The target is a thioesterase domain-containing protein from Neisseriaceae.

Target sequence: MTEPVNLVVYEALKNHYVHLPHCKILNLQFEHTIHRSPTLSVGWREDLMGNSSNQVIHGGVITTLVDVASATAVAAHLPEFETLATLDMRIDYLHAATPKQRIYATSDCYRLSGQVAFVHTTCYHDNQIDHPIALGMATFMRTPIPAHLKAYIHKELAL

Starting minibinder sequence: HDDRVRRLRITNTIRRLDGSDTYRVTVRVTDDDGNEFVFTGLFDERSLFFFFPFYFFFLTLLLLRFSFPFS

Predicted structure:
């Protein structure tokens, strides 16, 4: 119960997600996974997001962080490789992110059914998960790999 | 100086077109000011697999510019 259900699948999906084009543009980082709950982070960037007028990070950065962290949390519960699609996501922005500080997102997949996965995410600075700046709730559709793509996908992800 | 909670909701509807490898995706974004933005596109299986979960959010961000600063 403390390790991902299938570590090979988890490592492949985790590495795939953080190398997606928008994750690379934002320089999203994987920090660690504890009890199937991954933590990802994004650094503050003056030149990309805030236009420096008030140094507040663009809300779309937090939305992206939540989406990736949530998908990674689902991957920790998958017994075999599957594709995931975000169906629904709600984000409550509780407080402005502090300028020049990294934002961390810790996600927990709290229900996995045959077709849908349910995740909640907490965004925070430093070690202050009990003082969140944003909260996310997401659901994902689980989709088996189409048979005609299985060999291609296994080769691309080194499965 | 604004302490109000701000909320964003994103809902995706994904439908496979009958007898094809093509999916119709509708992305709906709603904020707490009553604004709603809807985008619809067609995607093949490979595009959907290699860019999921992000493709729909990235598409939304590209077509919507929004910010929730707490100034």

All structures and binding effects described here were predicted by computation, and none was measured in an experiment.

The first trial made I10→M/F50→Y/F70→L in the binder. I10 had paired with the backbone of target M89, F50 had rested on target H16, Y152 and E156, and F70 on target Y93 through A96. The change decreased predicted affinity. M10 kept the backbone bond, but the pose shifted, Y50 only grazed the target, and L70 retained just target Y93 and A96. Poorer packing at position 50 may have contributed.

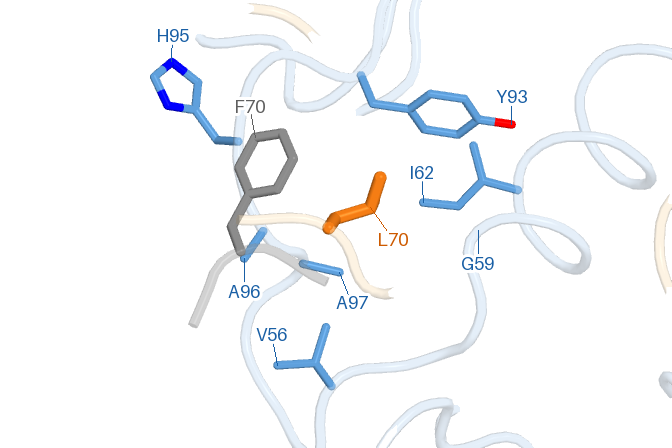
F70→L near target Y93, H95 and A96, with the old side chain gray, the new one orange and target residues blue. These views use one predicted model apiece and draw its polar contacts as dashes; a bond that most other predictions lack is treated as absent in the text.

The second trial applied R7→A/F49→K to the starting design. R7 had formed a salt bridge with target D92, and F49 had lain against target T83 and I153. Computed affinity fell. The variant could not be placed reliably, though removing a charge pair and bringing lysine to a largely nonpolar patch were both plausible costs.

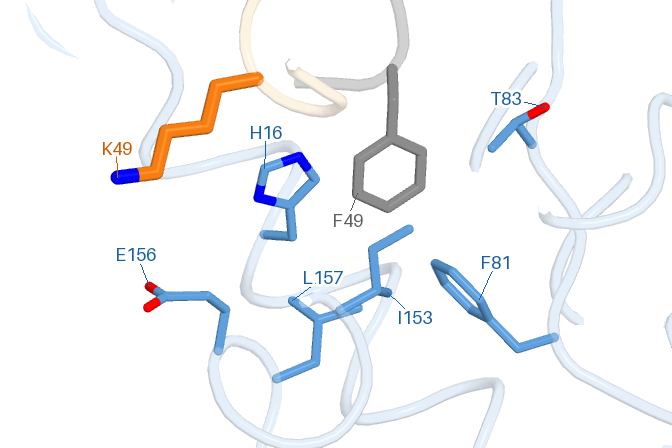
F49→K, laid onto the earlier design's pose, near target F81, T83 and I153.

Next came F54→I/Y55→S/F70→Y. F54 had touched target H22, Y55 had lacked a steady partner, and F70 had covered target Y93 through A96. Predicted binding improved, and this became the running best. In a shifted pose, I54 met target T86, while S55 nestled against target H22 and T64 and hydrogen-bonded to D67. Binder F52 gained target Y17 and A71, whereas Y70 made no lasting contact. The small serine probably let the helix settle while giving the target's carboxylate a partner.

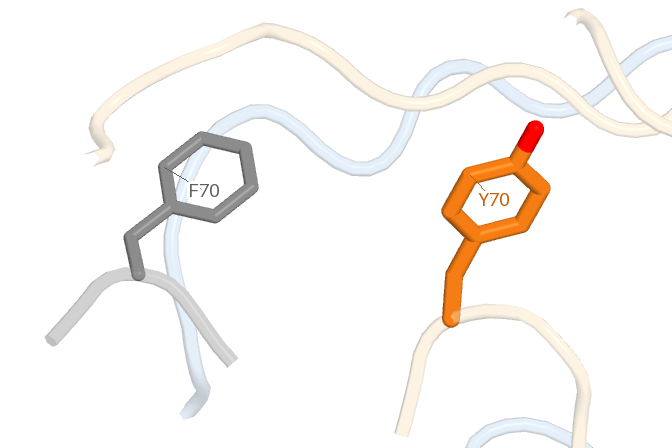
F70→Y, with the old binder laid onto the new pose and no target residue close enough to draw.

The fourth trial was V5→P/F58→G/L61→A. V5 had touched target L94, F58 had covered target G60 and T63, and L61 had brushed target H58. The model made this variant a looser partner than the running best. P5 kept its neighbour, but G58 and A61 made no steady contact, and the pose moved. Stripping large nonpolar side chains from the helix was the likely cost.

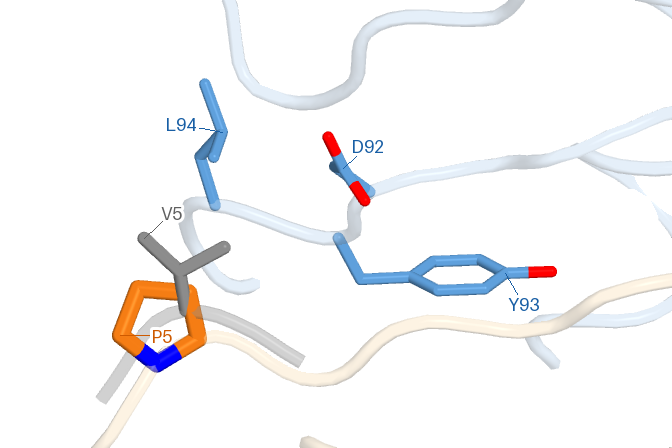
V5→P beside target D92, Y93 and L94.

F49→P/S71→N followed. F49 had contacted target T83, I153 and L157, and S71 had skimmed target I57 through G59. The modelled interaction was strengthened, and both substitutions were carried forward. P49 sat against target F81 and I153, N71 reached target V56, and binder F50 gained target F81 and L157. Proline restricts the backbone and may have held the loop in a shape that seated its aromatic neighbour better.

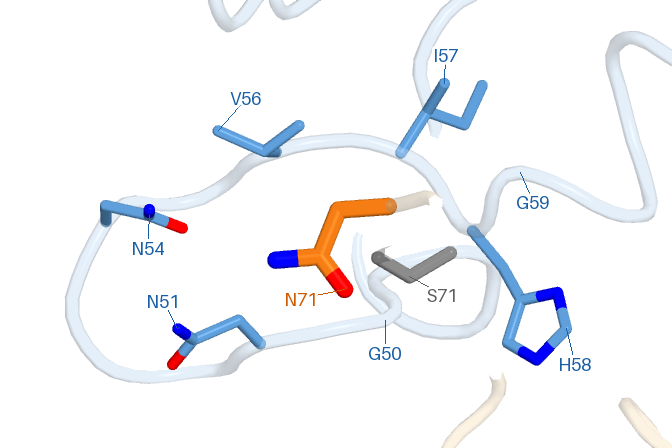
S71→N near target N54, V56, I57 and H58.

The sixth trial introduced R9→D/F43→V/L59→I. R9 had lain beside the like-charged target R90, F43 had no steady contact, and L59 had touched target H22, I25 and L26. In silico this looked like an upgrade, and it became the running best. D9 formed a salt bridge with target R90, I59 added target T64, and V43 stayed out of contact. Turning repulsion into attraction was the simplest explanation, although no variant isolated it.

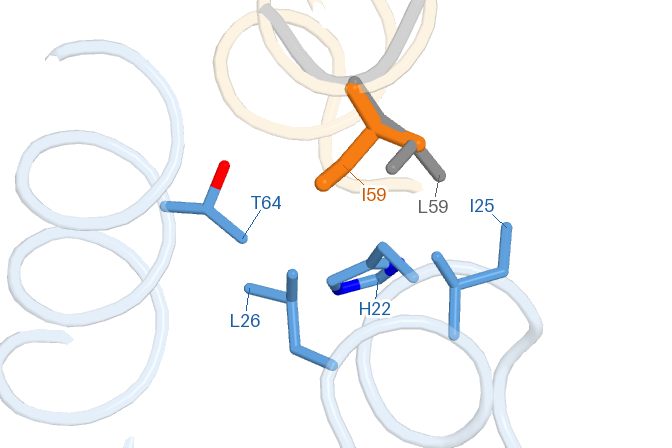
L59→I among target H22, I25, L26 and T64.

The seventh trial made I54→V/F58→G, where I54 had rested on target D67 and T86, and F58 on target G60 and T63. The change lowered predicted affinity relative to the running best. V54 kept both partners, but G58 only brushed target G60 and T64. As in the fourth trial, losing the ring probably left this surface poorly covered.

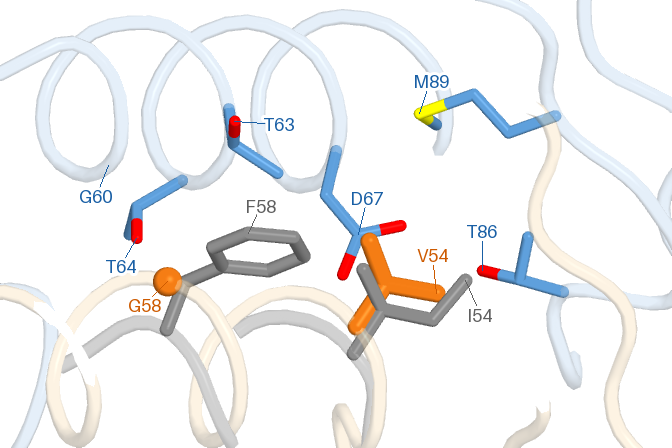
I54→V/F58→G near target G60, T63, D67 and T86.

The binder was next modified through D9→Q/T11→N/L48→N. D9 had paired with target R90, T11 had grazed target L87 and D88, and L48 had grazed target T83. Computed affinity fell sharply. Q9 and N11 made only glancing contact, N48 made none consistently, and the binder's loop lost packing against target F81, H148 and Y152. The missing salt bridge likely explained part of the drop.

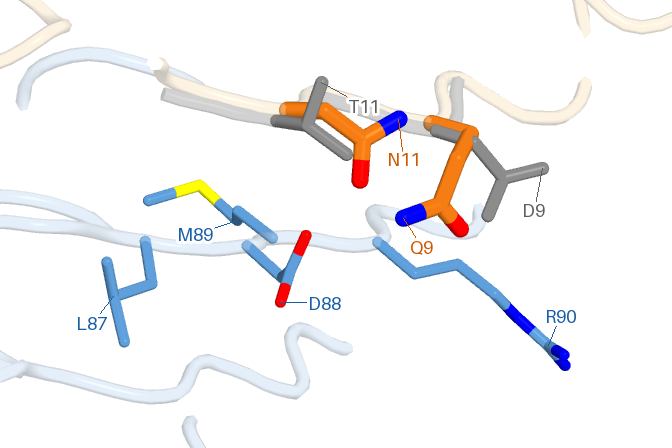
D9→Q/T11→N alongside target L87 through R90.

The ninth trial was R6→Y/I54→V. R6 had held target Y93 by backbone bonding and packing, and I54 had touched target D67 and T86. Predicted binding held about steady, and the running best stayed. Both replacements kept those contacts, which suggested tolerant positions and pointed to F58→G as the seventh trial's liability.

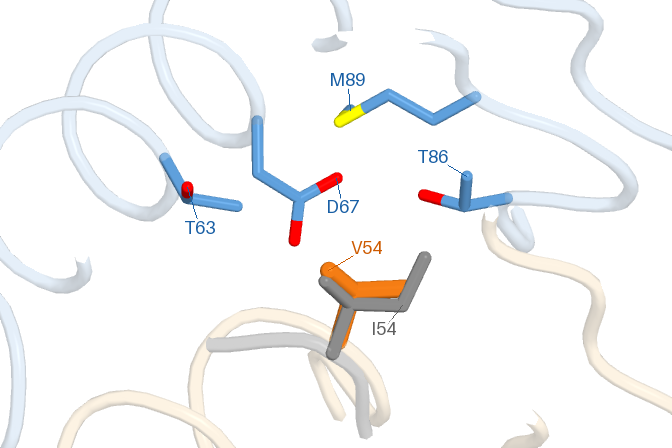
I54→V near target T63, D67, T86 and M89.

Then came T11→V/F50→L. T11 had lightly touched target L87 and D88, while F50 had nestled among target H16, F81, I153, E156 and L157. The variant was predicted to be a far looser partner. V11 remained marginal, and L50 lost target F81, although its backbone bonded to target H16. Leucine may have filled the site less well, but the contacts did not fully explain so large a loss.

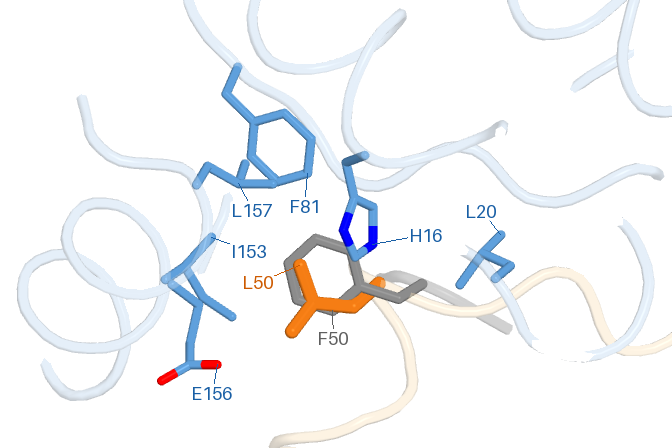
F50→L among target H16, F81, I153, E156 and L157.

The eleventh trial made T11→V/S55→G/N71→D. T11 had brushed the target strand, S55 had bonded to target D67 and touched H22 and T64, and N71 by then had no steady partner. The modelled interaction was greatly weakened. G55 only skimmed the serine's partners, V11 changed little, and D71 grazed target N54. Losing the hydroxyl and placing flexible glycine in a helix were plausible causes, though T11→V had now featured in two large losses.

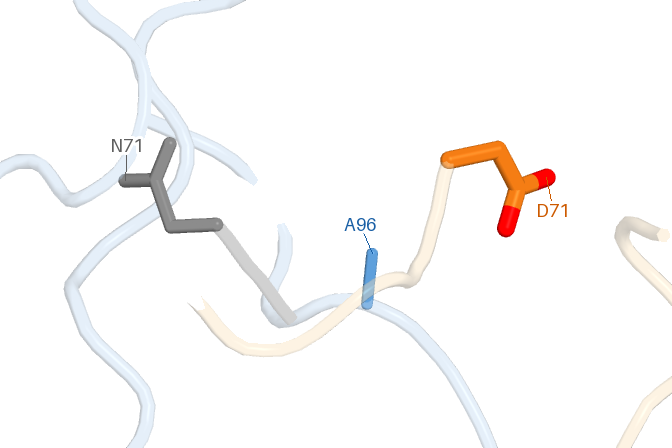
N71→D near target A96, with the old binder laid onto the new pose.

R6→K/E45→D/F52→L followed. R6 had engaged target Y93, E45 target H148 and L149, and F52 a pocket of target Y17, L20, H22, D67, V68 and A71. In silico this looked like a downgrade. K6 and D45 kept their hydrogen bonds but shed some packing, and L52 reached only target Y17, L20 and V68. Leucine was probably too small to span the pocket.

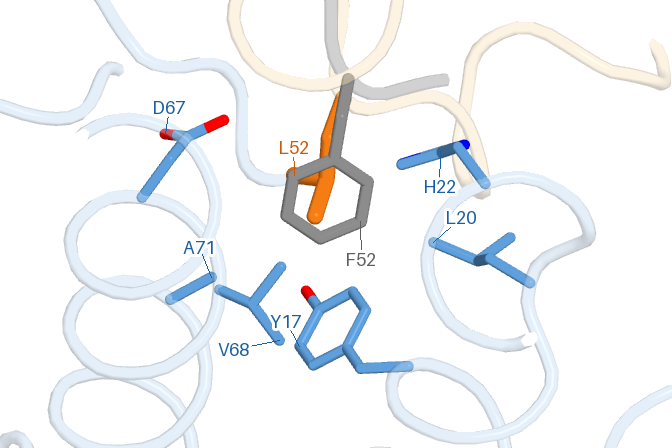
F52→L among target Y17, L20, H22, D67, V68 and A71.

The thirteenth trial introduced R46→H/F50→Y/S55→V. R46 had leaned on target Y152, F50 had filled the site around target F81 and I153, and S55 had bonded to target D67. The change greatly decreased predicted affinity. The pose shifted, with H46 keeping its partner, Y50 bonding to target E156 but leaving F81, I153 and L157, and V55 disengaging. A hydroxyl seemed unwelcome at position 50 and useful at 55, although the effects were not separated.

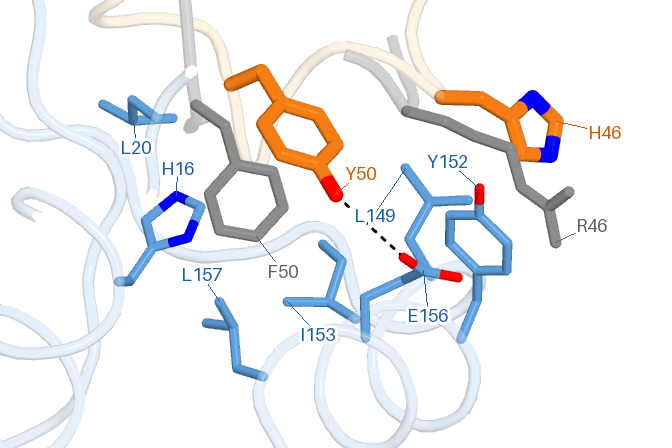
R46→H/F50→Y near target H16, L20, Y152 and E156.

The next modification was L8→I/S47→A. L8 had paired with the backbone of target I91 and touched Y93, whereas S47 had no regular contact. Computed affinity was about unchanged, and neither substitution was kept. I8 preserved these interactions and added packing against target I91, while A47 stayed clear. Either branched nonpolar residue apparently suited position 8.

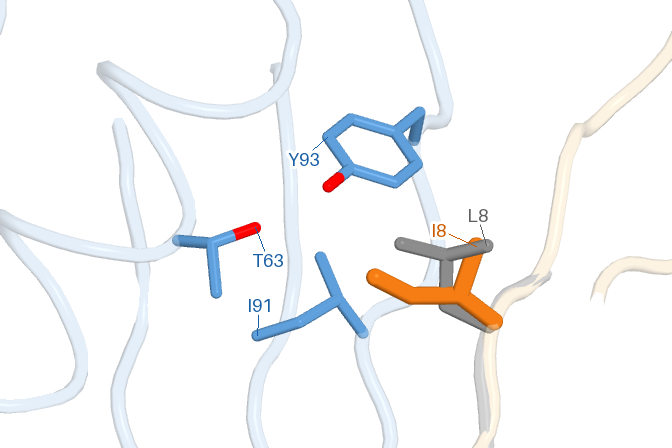
L8→I beside target T63, I91 and Y93.

The fifteenth trial was L8→E/R46→M/I54→R. L8 had engaged target I91 and Y93, R46 target Y152, and I54 target D67 and T86. Predicted binding deteriorated severely. No dependable arrangement emerged, so the new contacts were unknown. The cost of stripping water from charges at two formerly nonpolar interface positions was one possible reason.

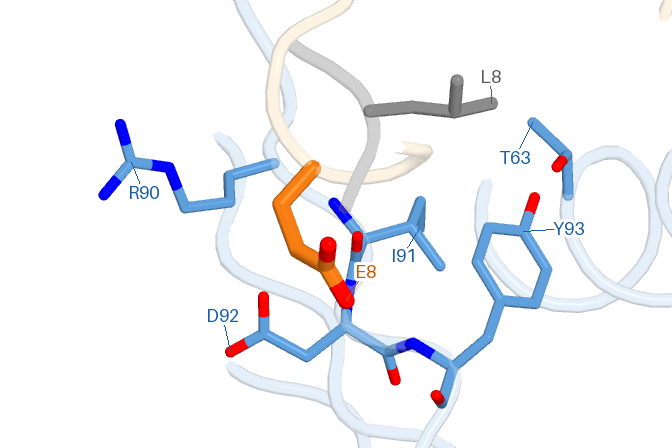
L8→E, laid onto the earlier design's pose, near target T63, I91 and Y93.

The sixteenth trial made R7→W/I59→M/R65→S. R7 had bridged to target D92, I59 had touched target H22, I25, L26 and T64, and R65 had bonded to the backbone of target D47. The model gave a much looser partner. W7 lay against target R90 and D92 without a salt bridge, and neither M59 nor S65 held a contact. Losses on the strand, helix and loop probably added up.

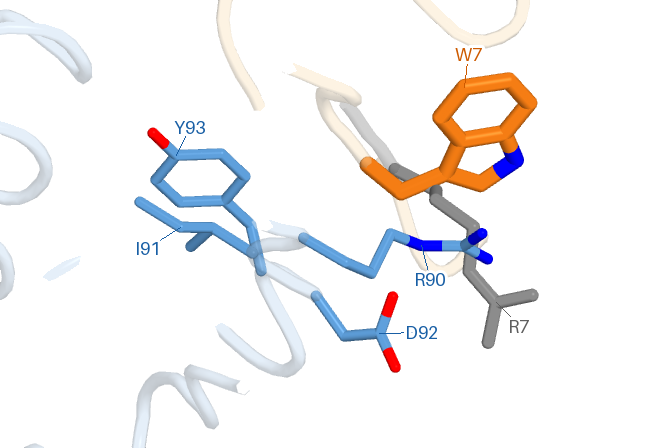
R7→W alongside target R90 through Y93.

The best design overall came from the sixth trial. It carried R9→D/F43→V/F49→P/F54→I/Y55→S/L59→I/F70→Y/S71→N and was predicted to bind far better than the start, through a confidently modelled interface.

Final sequence: HDDRVRRLDITNTIRRLDGSDTYRVTVRVTDDDGNEFVFTGLVDERSLPFFFPISFFFITLLLLRFSFPYN

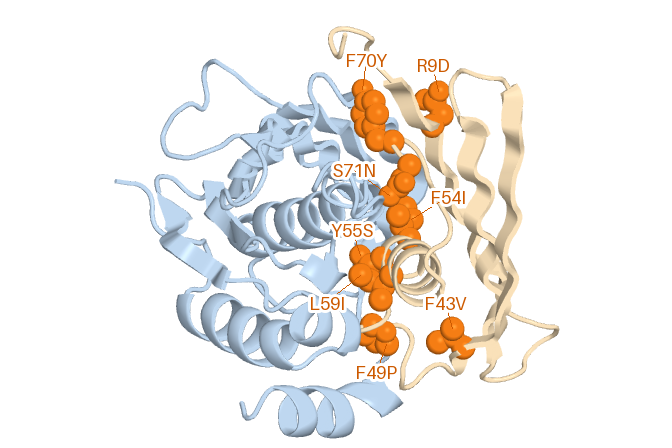
The whole final complex, with the target pale blue, the binder pale orange and side chains that differ from the start as orange spheres.

For this target, the predictions favored a binder strand, residues 6 to 12, paired backbone to backbone with target L87 through Y93. Its preferred side chains were arginine at 7 for target D92, aspartate at 9 for target R90, and leucine or isoleucine at 8. In the binder's loop they favored proline at 49 and phenylalanines at 50 and 52, filling the sites around target F81 and I153 and around target Y17 and V68. In its helix they favored isoleucine or valine at 54, serine at 55 for target D67, phenylalanine at 58 over target G60, and isoleucine at 59 against target I25 and L26.

Because substitutions always came in groups, these preferences remained inferences. With that caution, the predictions argued against breaking the salt bridges, shrinking the rings at binder positions 50, 52 and 58, adding a hydroxyl at 50, removing one at 55 or possibly 11, and placing charges at 8, 49 or 54.